# Nanobody design against bacterial molybdopterin synthase catalytic subunit

Target sequence: MIAEITRAKIDGWRFDLRAHPQPQAGAEVVFTGVVRDTEGGRRIGALVYEHYEGMAQKELEKLALGAAERFGILDLRCVHRVGVIPVHEAAIVVLVRSKHRAEGFAAASWFMDRLKEVVPIWKTGSREA

Starting nanobody, numbered sequentially along the chain: QVQLVESGGGLVQAGGTLKLSCAASGSGLNFVVRAWYRQAPGKQRELVASIARTGNTYYADSVKGRFTISKDNAENTLYLRMNSLKPEDTAVYYCKAIIQVGGDNYAYWGQGTQVTVSS

Structure prediction before any mutation:
Amino acid sequence: MIAEITRAKIDGWRFDLRAHPQPQAGAEVVFTGVVRDTEGGRRIGALVYEHYEGMAQKELEKLALGAAERFGILDLRCVHRVGVIPVHEAAIVVLVRSKHRAEGFAAASWFMDRLKEVVPIWKTGSREA
Amino acid sequence: QVQLVESGGGLVQAGGTLKLSCAASGSGLNFVVRAWYRQAPGKQRELVASIARTGNTYYADSVKGRFTISKDNAENTLYLRMNSLKPEDTAVYYCKAIIQVGGDNYAYWGQGTQVTVSS
């Protein structure tokens, strides 16, 4: 399991998320959270995210491990970007590897919902287009 | 509208104890994290302690072992018990909450409460 928080651009994620062979995997589920061009009914050029350094990393790591235990998936890898994130750029990328597709989709969905509930990453504002 | 109100500040001698409270108005609040910050005159606001929904806590090095953050979810109340207070703990203390609203997380701040530690 890999869980990382970075200020660096994560589009075209530099980790080869598939570098480790997983011959038992029959499914890969990839979710990318992308910044949209509107926020609160207004057109924007970027979103601004902050986090509690340390705590956010620890909570994210715990959540990744919890997804593996809960759904019996083979692997979960995640990177979340913070700071100023331009429209159309990725804020988060998640890869789930599983034997079959059902647990892969379930784990990805559950992970994203729980991330918003327990990981202290939040929007502080936006920048104009 | 979420409002955070701090109380329990005051004047205390060095070595003393205070307990701060932060009450949040509203029902069904989905707290992600709650925290105490402080701002001394002429200084930037700094994180003192935080507690996640999961119960995990964080403390600034300057307060570890002396301060304890806790929460009472039934009362929507956050606490900071401050023991062994020092003059350098003198500051306005602010409550902050990260709350999930409509699927997104936002920060809310209280108005602050003054803590003064005399030598």

Every structure and binding outcome described here was computed rather than measured.

## CDR3 and CDR2 around target W122 and E59

N105→M in CDR3 was predicted to make the binder far looser than the starting design, which served as the first lead. The asparagine had hydrogen-bonded to the backbone of target K116 and I121, rested against W122 and paired its main chain with that of K123. Methionine's side chain cannot donate hydrogen bonds, which may be why this design had no reliable placement on the target.

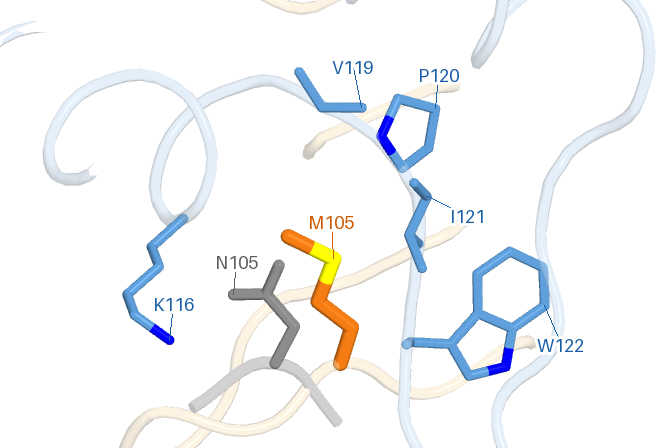
N105→M, with the old side chain gray, the new one orange, and target residues including K116, I121 and W122 blue. Here and below, any dashes link polar atoms that lie close in one sampled model; the text follows the consensus of the predictions, so the two can differ.

When the binder took on T54→Y + N56→V + I98→W, its predicted engagement was severely impaired. In CDR2, T54 and N56 had hydrogen-bonded to target E59, while CDR3's I98 lay against target W122. No dependable complex emerged, and either the loss of polar partners or the added bulk could have been responsible.

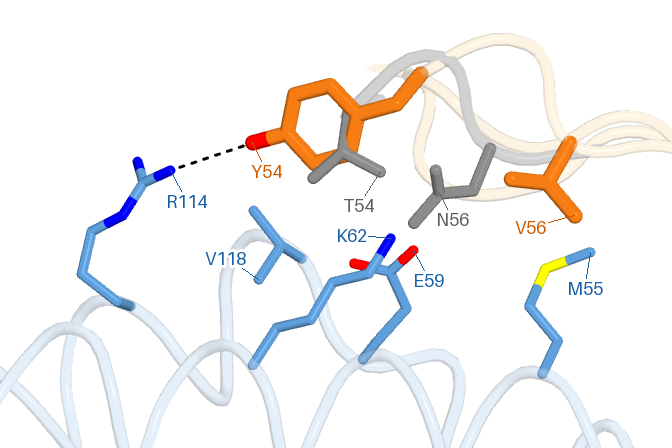
T54→Y + N56→V near target M55, E59 and V118.

Predicted binding after A52→Y + T54→H + I98→Y was far worse than that of the current lead. The original residues had met target M55, E59 and W122, respectively. Rings may have crowded these sites, though the modelled complex was too uncertain to show it.

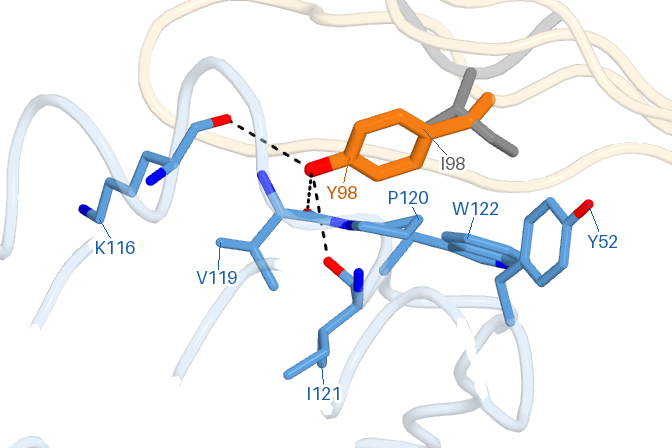
I98→Y near target Y52, P120 and W122.

## CDR1 and CDR3 around target W122 and E117

With F31→L + K96→V + Y106→N, the modelled association deteriorated sharply, leaving no trustworthy binding orientation. Binder K96 had leaned on target W122, whereas F31 only grazed target E117, and Y106 target E39, W122 and K123. The loss could not be assigned to any one substitution.

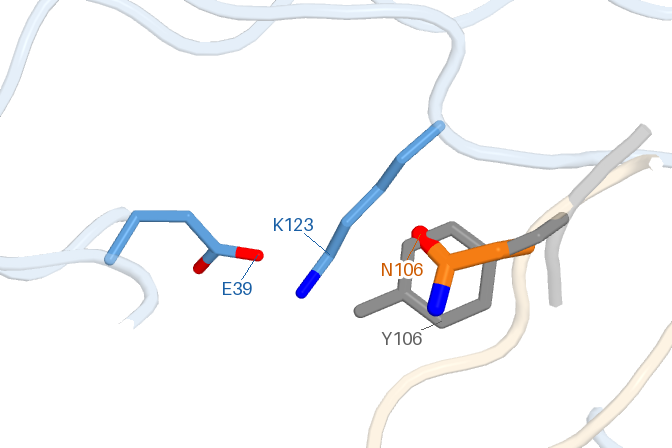
Y106→N near target E39 and K123.

Relative to the current lead, A35→V + I98→W was expected to bind far worse. Binder A35 had been just within reach of target Y52, and I98 against target W122. The new design found no convincing fit. Every design with an aromatic at 98 fared badly, suggesting limited room, although each carried other substitutions too.

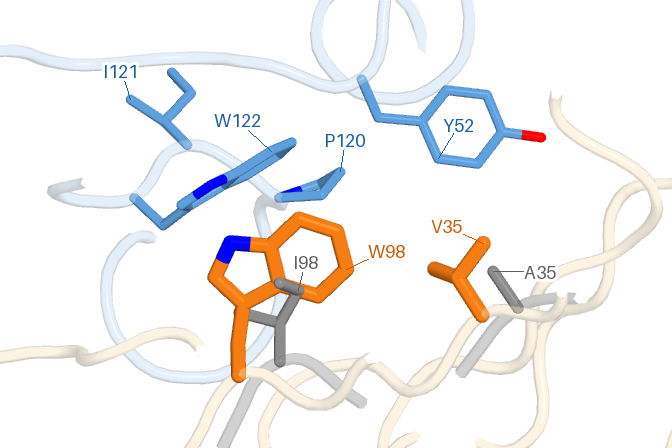
A35→V + I98→W near target Y52, P120 and W122.

Q100→L in CDR3 was predicted to make the binder tighter than the current lead. Glutamine had only brushed target K116 and E117, but leucine settled against both, plausibly covering the hydrocarbon stems of these charged side chains. Binder K96 meanwhile eased away from target W122. This design became the current lead.

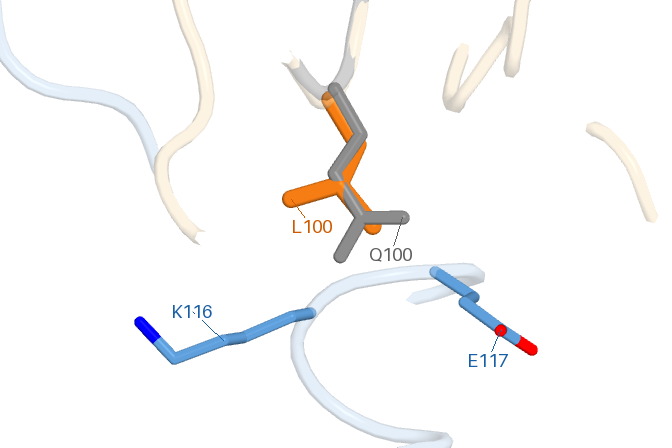
Q100→L beside target K116 and E117.

## The base of CDR3

With K96→Y added to the binder, its expected engagement was greatly impaired. In the current lead, the lysine only skimmed target Y52 and W122. A rigid ring may not fit where that flexible chain lay, but no reliable complex was available to confirm this.

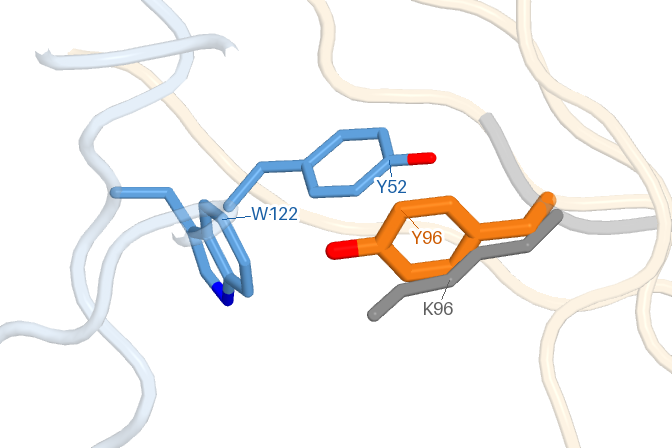
K96→Y near target Y52 and W122.

Computed binding after K96→M was worse than that of the current lead. Methionine kept no consistent contact with the target. Its lysine-like shape may explain why it cost less than tyrosine, but the lysine's faint contacts did not account for its importance.

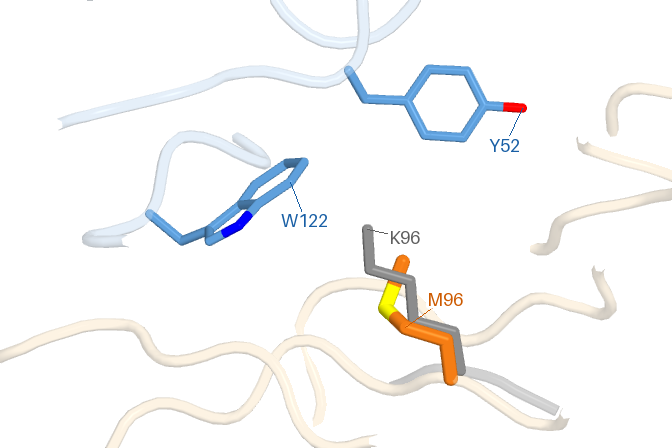
K96→M near target Y52 and W122.

## Loops facing target K116, M55 and Y52

With F31→H + T54→N + D104→W, the predicted association deteriorated badly, and the binder's position became uncertain. Binder D104 had formed salt bridges with target K116 and K123, despite lying near the like-charged E39. Tryptophan cannot replace those bridges, though changing T54 at target E59, or F31 near target E117, may also have hurt.

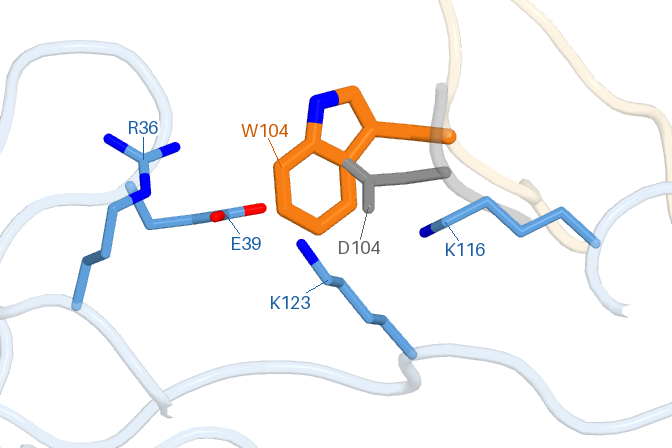
D104→W, laid onto the earlier design's pose, near target E39, K116 and K123.

Relative to the current lead, A52→P + G103→R + N105→H was expected to bind about the same and was not kept. Proline made fuller contact with target M55 and E59, and R103 retained the main-chain hydrogen bond to target K116. H105 still bonded to the K116 backbone and touched target W122, but lost the bonds to I121 and K123. Elsewhere, binder Y58 gained contact with target M55 and K58, while binder D104 fitted less closely against K123. Gains and losses may have cancelled.

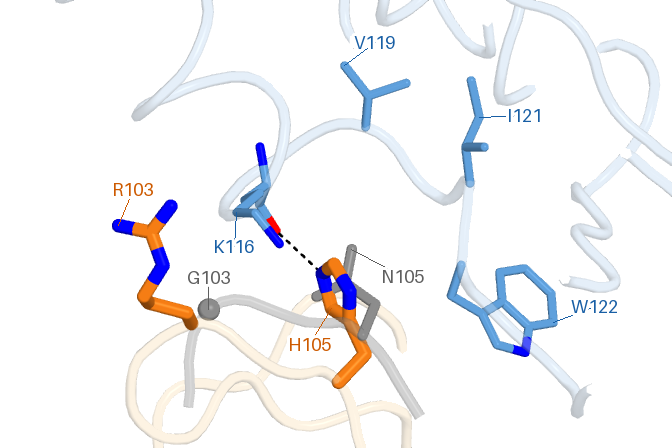
G103→R + N105→H near target K116, I121 and W122.

V33→N in CDR1 was predicted to make the binder neither tighter nor looser. Asparagine lay against target Y52 and P120 as valine had, suggesting that this site tolerates a small polar group. Binder I98 also reached those residues and K96 regained target W122, without evident benefit. The current lead stayed.

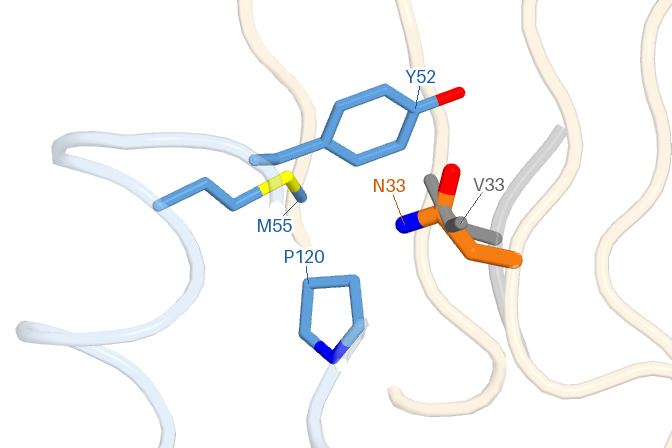
V33→N near target Y52, M55 and P120.

## Around target M55, W122 and E59

When the binder took on Y58→D + A107→P, its predicted engagement was greatly enhanced, and this design became the current lead. CDR2 position 58 only grazed target M55 before and after. In CDR3, proline rested against target W122, which alanine had scarcely reached. Proline rings sit well on aromatic faces and also stiffen loops, so P107 offered the clearer explanation, but neither substitution was tested alone.

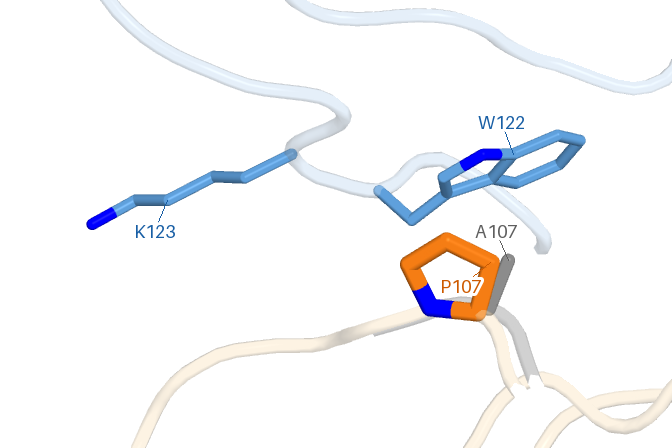
A107→P beside target W122 and K123.

Predicted binding after A35→K + A52→L + Y106→G was far worse than that of the current lead, with no credible bound arrangement. In that lead, binder Y106 hydrogen-bonded to target E39 and lay along K123, contacts that glycine has no side chain to supply. Lysine also brought a long, charged chain near target Y52, and leucine added bulk beside target M55. Their separate effects were unresolved.

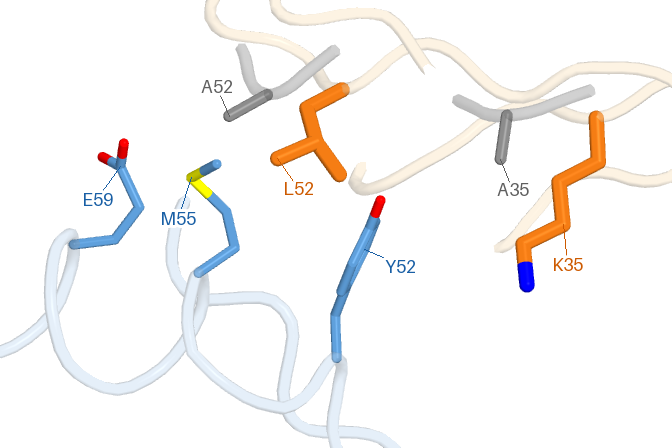
A35→K + A52→L near target Y52, M55 and E59.

With N30→R + N56→S, the modelled association seemed to hold. CDR1 position 30, previously without a lasting contact, gained a salt bridge to target E117. Serine kept the hydrogen bond to target E59 and added another to K62. Such polar contacts may gain little when they must compete with water, and neither substitution was carried forward.

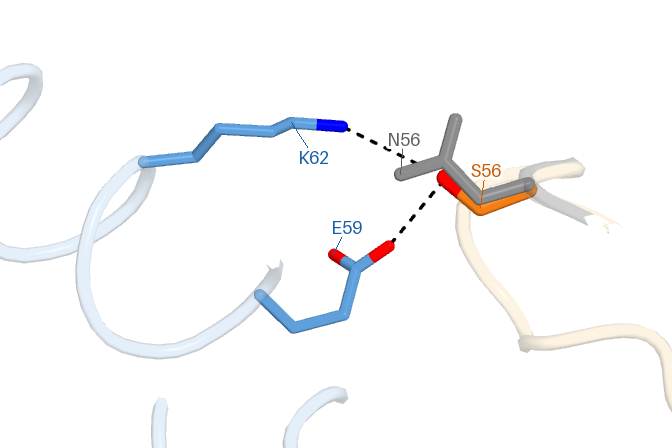
N56→S beside target E59 and K62.

Relative to the current lead, V33→A + A52→L + G102→D was predicted to bind better, and it took over as lead. Binder A33 kept target Y52 but gave up P120, while L52 reached beyond target M55 to E59 and P120. D102, like the glycine, made no persistent contact. Shrinking position 33 may have made room for leucine, although the earlier design with L52 could simply have suffered from its other substitutions.

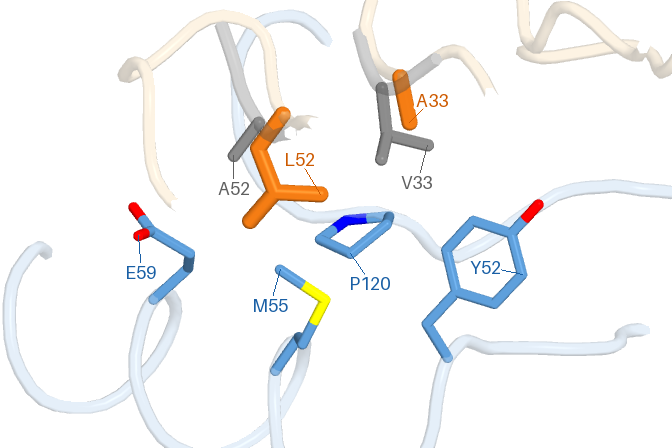
V33→A + A52→L near target Y52, M55, E59 and P120.

## Around target K116 and E117

G103→E in CDR3 was expected to leave the binder neither tighter nor looser, and it was not adopted. The hydrogen bond to target K116 came from the binder's main chain and survived. That may explain why both glutamate and, earlier, arginine were tolerated despite their opposite charges.

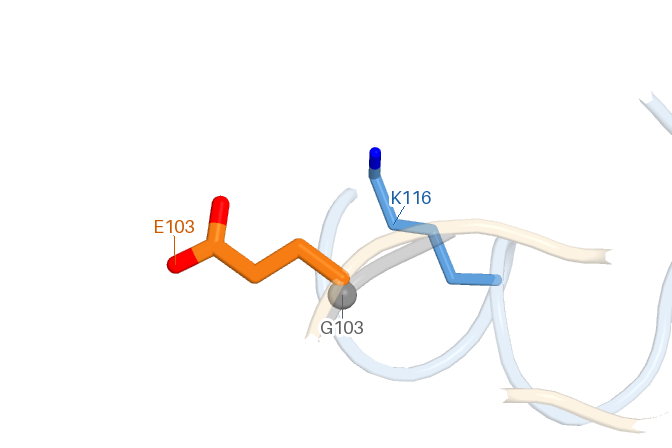
G103→E beside target K116.

Once the binder took on R53→H + N105→D, its expected engagement was impaired, so the current lead stayed. H53 removed a like-charge pairing with target R114 but lost contact with E117, and neighbouring binder T54 let go of target E59. D105 touched target K116 and W122 and kept its main-chain bond to K123, yet lost the bonds to the K116 and I121 backbone. Charged aspartate lacks asparagine's donor group, although the CDR2 losses could have mattered as much.

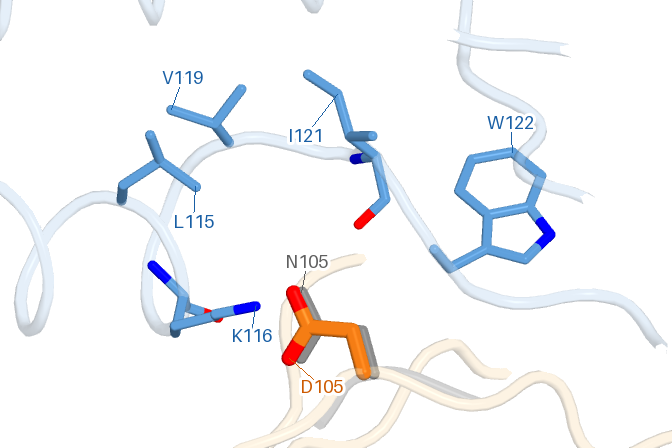
N105→D near target K116, I121 and W122.

## The whole interface

The best design carried V33→A + A52→L + Y58→D + Q100→L + G102→D + A107→P. It had a confidently modelled interface and was predicted to bind far better than the start.

Final sequence: QVQLVESGGGLVQAGGTLKLSCAASGSGLNFVARAWYRQAPGKQRELVASILRTGNTDYADSVKGRFTISKDNAENTLYLRMNSLKPEDTAVYYCKAIILVDGDNYPYWGQGTQVTVSS

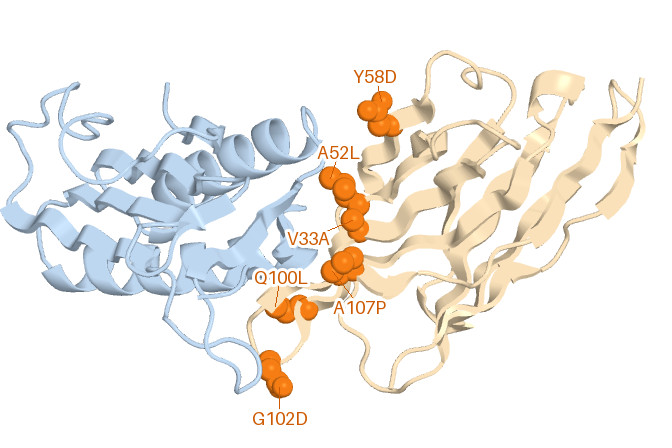
The final complex, with the target pale blue, the binder pale orange and side chains that differ from the start as orange spheres.

The predictions favored a CDR3 that combined nonpolar contact with polar anchoring. Leucine at binder position 100, against target K116 and E117, was the only gain traced to a single substitution. Target W122 was best served by binder K96, I98 and P107. Position 105 appeared to need a side-chain donor for the target backbone, such as asparagine, flanked by acidic D104 for target K116 and K123 and by Y106 for target E39.

In CDR2, the favored design kept small polar residues at 54 and 56 for target E59, and paired leucine at 52, over target M55 and P120, with alanine at CDR1 position 33. Extra charges at binder positions 30 and 103 brought no evident gain. The predictions argued against replacing K96 or removing the donor at 105. On the evidence of combined substitutions only, they also disfavored aromatics at 54 or 98, larger residues at 35, and the loss of D104 or Y106.